# Shaping a minibinder for phosphoglycerate mutase

A tryptophan on a helix of phosphoglycerate mutase from Hymenobacteraceae marks this site, which runs across a hydrophobic patch to a cluster of lysines and arginines. The binder has 65 residues.

Target sequence: MSTSTPHIYLIRHARPLINKQGFFTKTQAQQYLQDYNEADVEEIIERSEHLPMDQIKRVFCSTLPRAKATALMLFGPDVELIEDATFKEFENRMWGLPMGKFPLKWWQVTSRVLWLLGLNQKDIESFKQAKARAAQAADHLVREAEANGLAVLVAHGFLNEFIKRSLRKQGWKVVLDGGRGYVGVTQLEKS

Starting binder: DDDDTIEGQLDFSNPNSLFYKIIDRFLNSLFVEILFVIDGDDDEEDYQKMHDSVFDNPDDYLWLM

A model of the two together, with the target as the first chain:
């Protein structure tokens, strides 16, 4: 007897209301990471037509405020919202020379590249640890999807990317790629 | 004007200068290549989408999500 195919929906949080423009010292770039975590998110005007809103009764989200706020805004007070620190964005720390001002993007890209290479890991999780955590998050979503037919996560871009990669290694196929922008939806199903 | 001069094109504090654009594109490409070398797959469409998101919309680039 065939069973319905379970689905997993990965959703990136809405846009934080924080100014990314301009040039930052290292200290200012470091402070931006904390300010980003505390910022309110932009109101969502358009929702993806591909979310099966009438079937979604339970939603997982990151414990970071921007993801929780997005989940509440998308699904309202009637949804069962399950917060879990396993779904937090990969940790970050600015690295570089103590002098000079550069675009925020340049600080973040440089720091992330070093981190991916196994450097810039002082006092944060390593890339290896982050991948393991993303795999644990993926396994949790698989259990939910297999038990209930679907699983929905509102989290973060970098984490969701590695959850997707872990799911693909487990035989899940991406059937909708709504992009990596804010409130972007990725839908997977078990092949 | 200043953007057309050699000094203007070497002004990395100006987003329209040649030097700024070269560094910015280099960093985007470096990030995407490192990520795909370490943990990539054969999906060229996904690689291209990540590359485009880094280059075309700096407010939405992956590592700020």
């Amino acid at each position: 007897m065939s069973t319905s195919t379970p689905h997993i929906y990965l959703i990136r949080h809405a846009r934080p209301l924080i100014n990314k423009q301009g040039f930052f010292t290292k200290t200012q770039a470091q402070q931006y990471l904390q300010d980003y975590n505390e910022a309110d998110v932009e109101e969502i005007i358009e929702r993806s037509e591909h979310l099966p809103m009438d079937q979604i009764k339970r939603v997982f989200c990151s414990t970071l405020p921007r993801a929780k706020a997005t989940a509440l805004m998308l699904f309202g007070p009637d949804v069962e919202l399950i917060e879990d620190a396993t779904f937090k964005e990969f940790e970050n720390r600015m690295w570089g020379l103590p002098m000079g001002k550069f675009p925020l993007k340049w600080w973040q890209v440089t720091s992330r590249v070093l981190w991916l290479l196994g450097l810039n890991q002082k006092d944060i999780e390593s890339f290896k640890q982050a991948k393991a955590r993303a795999a644990q998050a993926a396994d949790h979503l698989v259990r939910e999807a297999e038990a209930n037919g679907l699983a929905v996560l509102v989290a973060h871009g970098f984490l969701n990317e590695f959850i997707k990669r872990s799911l693909r290694k487990q035989g899940w196929k991406v059937v909708l790629d709504g992009g990596r922008g804010y409130v972007g939806v990725t839908q997977l199903e078990k092949s | 004007d200043d953007d057309d001069t050699i000094e203007g094109q070497l002004d990395f504090s100006n987003p329209n200068s040649l030097f700024y654009k070269i560094i910015d594109r280099f960093l985007n490409s470096l990030f995407v290549e490192i990520l795909f070398v370490i943990d990539g797959d054969d999906d060229e469409e996904d690689y291209q989408k990540m590359h485009d998101s880094v280059f075309d919309n700096p407010d939405d680039y992956l590592w700020l999500m």

All structures and effects here come from comparing computed models, and none is measured. Each mutant is built on the working design, the best so far. Changes are always in the binder, and the residues they contact are the target's.

## Helix 2 and its flanking contacts

Problem: F31D replaces a helix 2 phenylalanine lying against target V113, L116 and F158. Does it improve or worsen predicted binding?

Solution: It worsens it greatly, and the binder cannot be placed reliably. A charge probably fares badly in this hydrophobic patch.

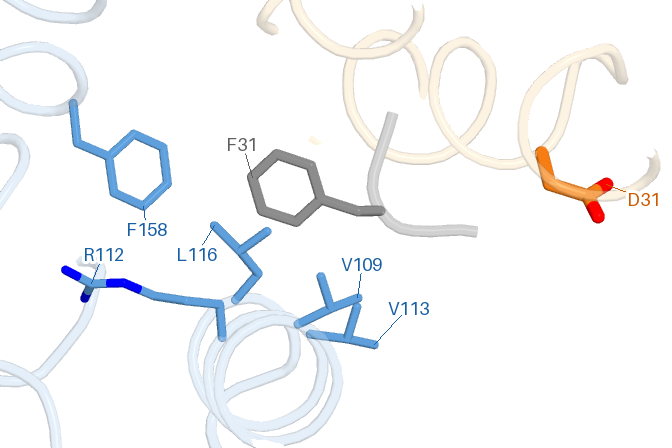
F31D laid onto the earlier pose near V113, L116 and F158, with the old side chain gray, the new one orange and target residues blue. Throughout, dashed lines are the polar contacts of just the one model drawn; the text follows the consensus of the predictions, so the two can differ.

Problem: In D39S/D60V, loop residue D39 forms salt bridges with target K131 and R165, while D60 only grazes the target. Does the pair tend to improve or spoil modelled binding?

Solution: It seems to do neither. S39 hydrogen-bonds to R165 and binder W63 gains contacts, perhaps offsetting the lost bridges.

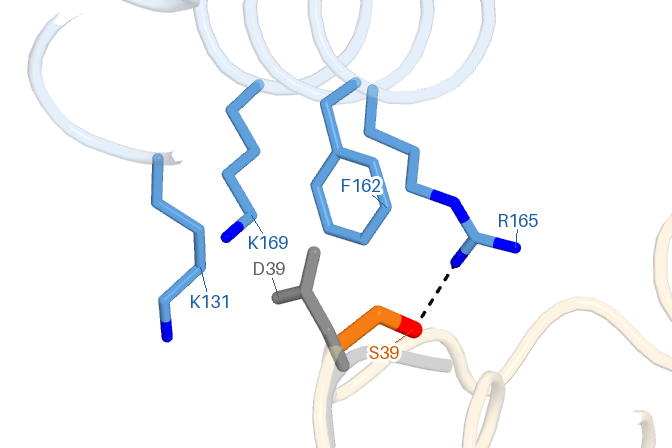
D39S beside target K131, F162, R165 and K169.

Problem: L27R replaces a helix 2 leucine resting on target W106 and V109. Is the effect on predicted affinity positive, negative or null?

Solution: Negative, with no dependable pose. Charged arginine likely suits these nonpolar neighbours poorly.

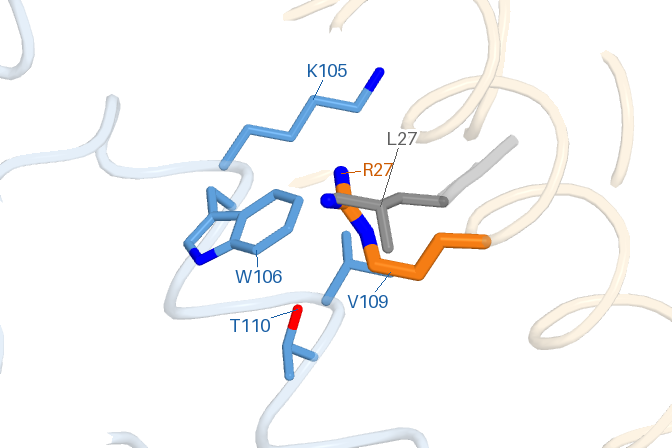
L27R beside target K105, W106 and V109.

Problem: D24N/M65I alters D24, which bridges to target K105 and hydrogen-bonds to W106, and the scarcely engaged terminal M65. Is binding predicted to improve or worsen?

Solution: To worsen. The binder's placement is uncertain, so contacts cannot show which change is responsible.

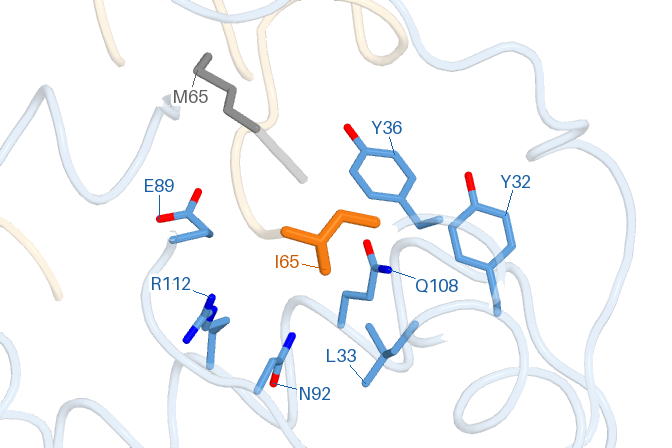
M65I laid onto the earlier pose near target Y32, Y36 and Q108.

Problem: D39G removes the side chain that pairs with target K131 and R165. Should we expect it to help or spoil binding?

Solution: Apparently neither. G39 only brushes R165, while the backbone of binder L35 gains a hydrogen bond to it. These salt bridges seem dispensable.

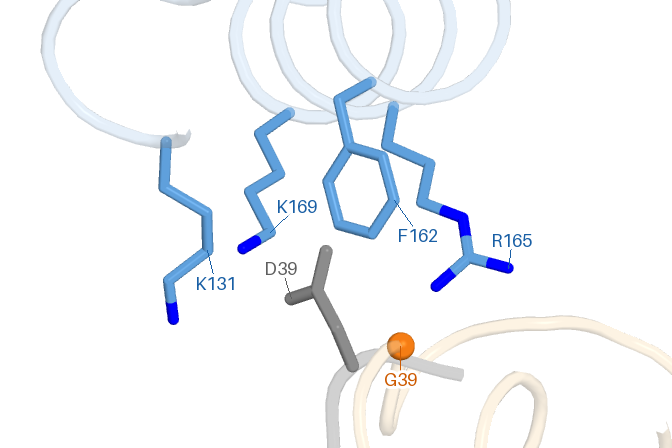
D39G beside target K131, F162 and R165.

Problem: D24F/S53Q replaces the aspartate at target K105 and W106, and a helix 3 serine just reaching R180. Is the computed effect on affinity positive, negative or null?

Solution: Null. F24 lies against P103, K105 and W106, and Q53 hydrogen-bonds to R180. These contacts may balance the lost salt bridge.

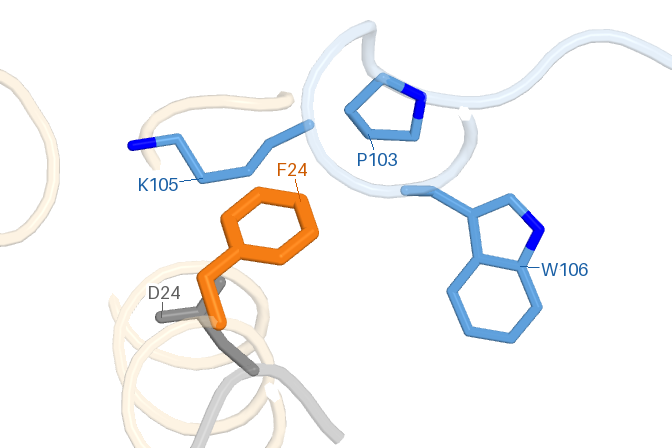
D24F beside target P103, K105 and W106.

Problem: D24P/F36Y changes that same aspartate and a helix 2 phenylalanine that skims target R165. Does modelled binding improve or worsen?

Solution: Neither; it looks neutral. P24 still touches K105 and W106, and Y36 has no lasting partner. Position 24 apparently can do without a charge.

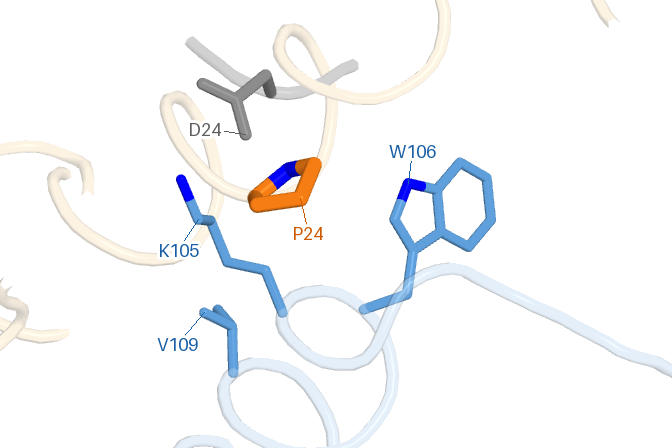
D24P beside target K105, W106 and V109.

## Helices 2, 3 and 4

Problem: In I38V/S53F, I38 ends helix 2 against target L116 and F127, and S53 hardly reaches R180. Does the pair tend to improve or spoil predicted binding?

Solution: It improves it greatly and becomes the working design. V38 keeps both partners, F53 rests on R180, and binder I34 gains target V113. An aromatic ring may suit arginine's flat charged group, though neither change is tested alone.

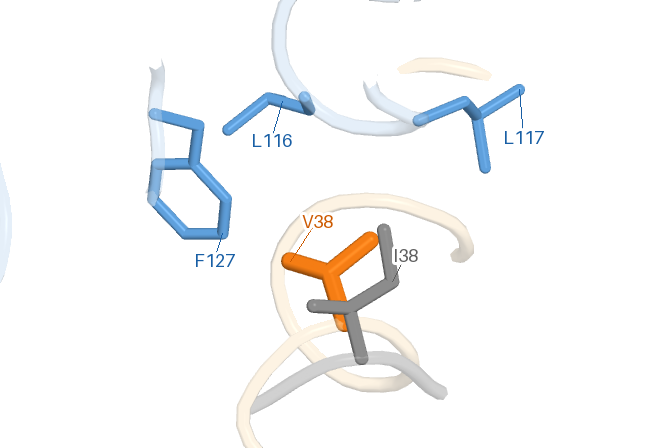
I38V beside target L116, L117 and F127.

Problem: L62S/L64H replaces two helix 4 leucines, the first touching target Q108 and the second lacking a steady partner. Is the expected effect on affinity positive, negative or null?

Solution: Null. S62 meets Y36, and H64 meets Q108, R112 and F158. Polar contacts lost elsewhere may cancel these gains.

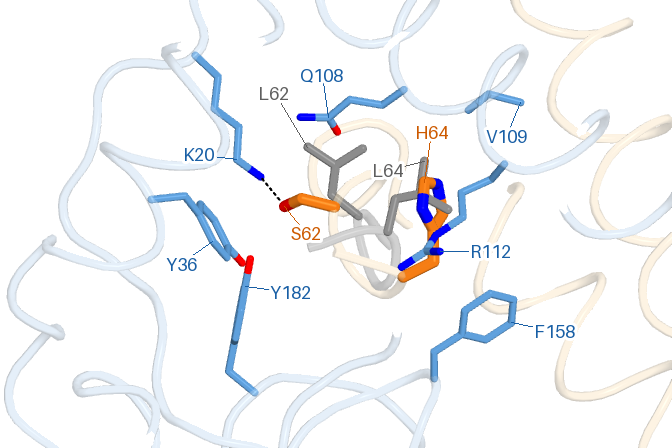
L62S and L64H among target Y36, Q108, R112 and F158.

Problem: F31Y/D39G alters F31, now against target F158, and D39, now bridging to K131, R165 and K169. Does it improve or worsen computed binding?

Solution: It worsens it. Y31 makes only glancing contacts, and G39 holds R165 through a backbone hydrogen bond. Since D39G alone is neutral in the starting design, the likelier cause is tyrosine's hydroxyl in a hydrophobic patch.

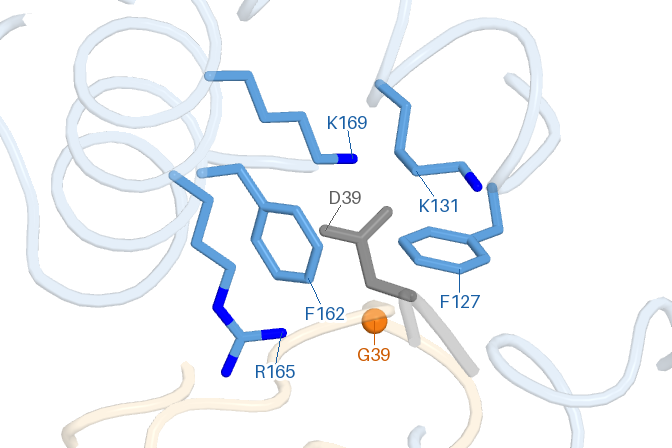
D39G beside target K131, R165 and K169.

## The tryptophan patch and the basic cluster

Problem: F12I replaces a loop phenylalanine touching target F102 and W106. Is it expected to help or spoil binding?

Solution: It tends to help, and joins the working design. I12 keeps only F102, while binder F36, L64 and M65 gain contacts with target R165, G181 and F158, respectively. The local contacts do not explain the benefit, which may be indirect.

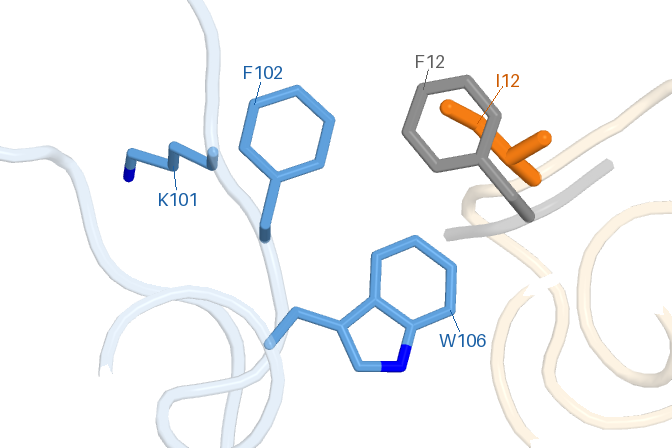
F12I beside target K101, F102 and W106.

Problem: F53I replaces the helix 3 ring lying on target R180. Is the effect on modelled affinity positive, negative or null?

Solution: Strongly negative. I53 still touches R180, but the binder shifts and its L27 loses target V109. This suggests that the flat ring matters beyond simple hydrophobicity.

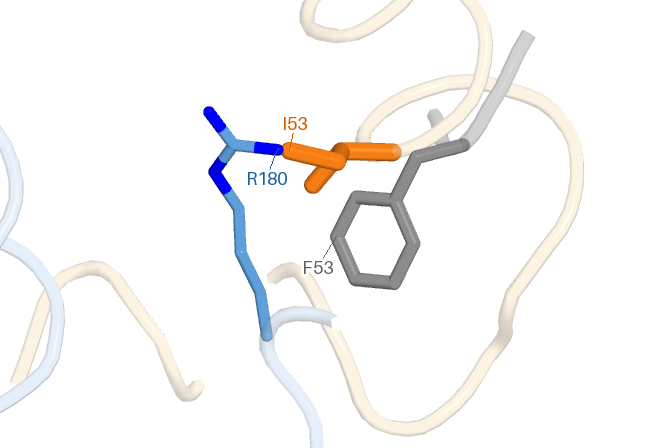
F53I beside target R180.

Problem: In Y20V/D43M, Y20 of helix 2 nestles against target F23, P103 and W106, and loop residue D43 forms a salt bridge with R168. Does predicted binding improve or worsen?

Solution: It worsens sharply. V20 scarcely reaches P103 and W106, and M43 only grazes R168. Lost aromatic packing, lost charge pairing or both could be responsible.

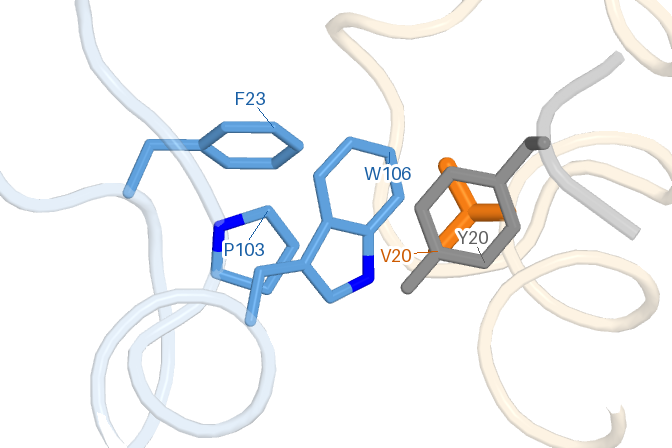
Y20V beside target F23, P103 and W106.

Problem: S13V/F36Q changes a loop serine brushing target F23 and a phenylalanine now resting on R165. Does it tend to improve or spoil computed binding?

Solution: It tends to spoil it. V13 settles on F23, but Q36 has no steady partner, the pose moves, and binder Y20 loses target P103 and W106. Either change might drive the shift.

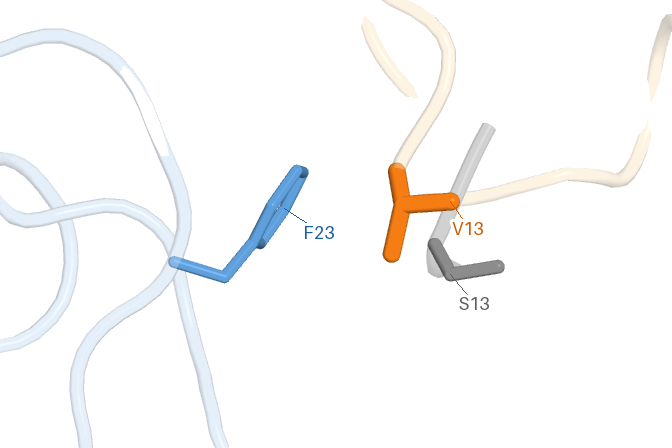
S13V beside target F23.

## Helix 4 and the tail

Problem: D60W replaces a helix 4 aspartate that now forms a salt bridge with target K20. Is the predicted effect on affinity positive, negative or null?

Solution: Positive, and the change is carried forward. W60 lies against V109, and binder F31 regains target V113 and L116. Extending the hydrophobic interface seems worth more than the salt bridge.

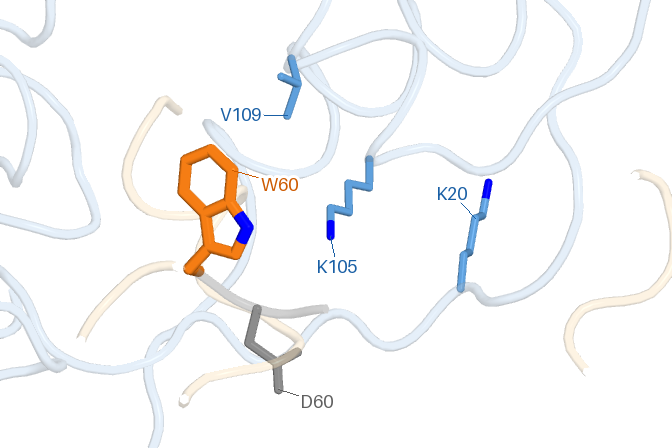
D60W beside target K20, K105 and V109.

Problem: In Y61F/M65G, Y61 touches target L104, K105 and Q108, while M65 touches Y32, L33, Y36 and Q108. Does modelled binding improve or worsen?

Solution: Neither. F61 keeps the same partners, so the hydroxyl seems unnecessary. G65 makes little contact, but binder L62 gains target Y32 and Y36, possibly compensating.

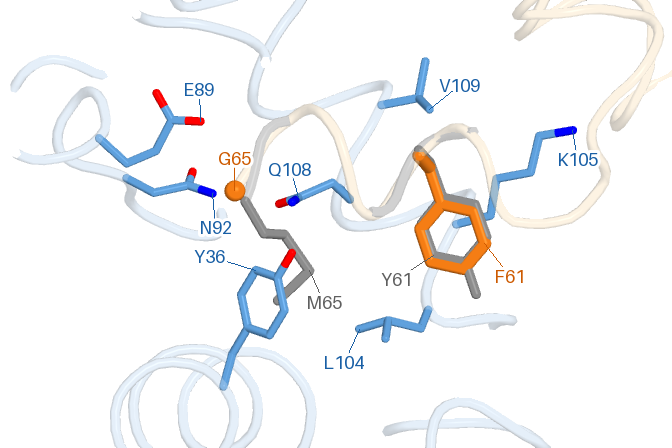
Y61F and M65G among target Y36, L104, K105 and Q108.

Problem: I34T/L62E alters I34, set against target V113, L116 and L117, and the lightly engaged L62. Is it expected to improve or spoil binding?

Solution: It seems to do neither. T34 keeps those partners, while E62 bridges to K20 and hydrogen-bonds to Y32 and Y182. The new bonds may only repay the cost of taking polar groups out of water.

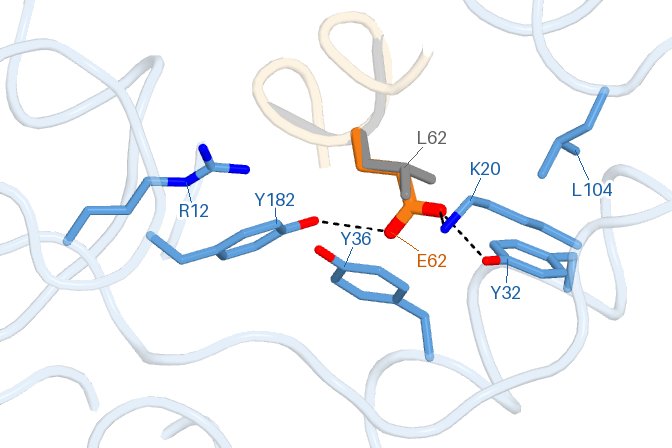
L62E beside target K20, Y32, Y36 and Y182.

## The whole interface

The best design carries F12I/I38V/S53F/D60W. It is predicted to bind far better than the start, with a confidently modelled interface.

Final binder: DDDDTIEGQLDISNPNSLFYKIIDRFLNSLFVEILFVVDGDDDEEDYQKMHDFVFDNPDWYLWLM

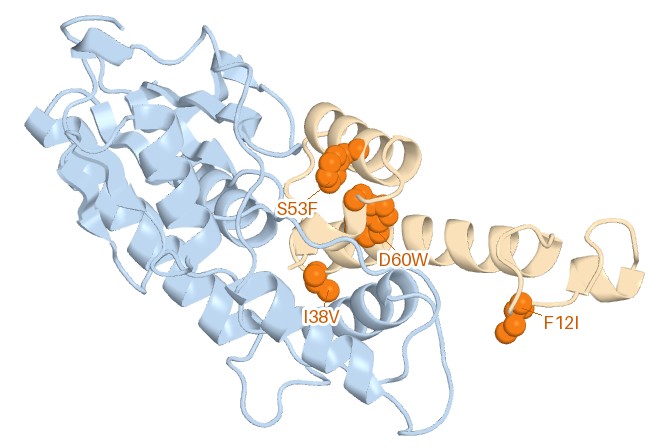
The final complex, with the target pale blue, the binder pale orange and the side chains that differ from the start as orange spheres.

The predictions favor a hydrophobic face on binder helix 2: L27 against target W106 and V109, F31 against V113, L116 and F158, and probably a large ring at position 20 beside W106. They also favor phenylalanine at 53 on target R180, tryptophan at 60 on V109, and isoleucine over phenylalanine at 12. Valine suffices at 38.

Binder aspartates 39, 41, 43 and 46 complement the target's basic cluster, although D39 appears replaceable, and positions 24, 34, 61 and 62 tolerate some variation. The models argue against arginine at 27, aspartate and probably tyrosine at 31, and isoleucine at 53. They also disfavor Y20V/D43M, S13V/F36Q and D24N/M65I, each judged only as a pair.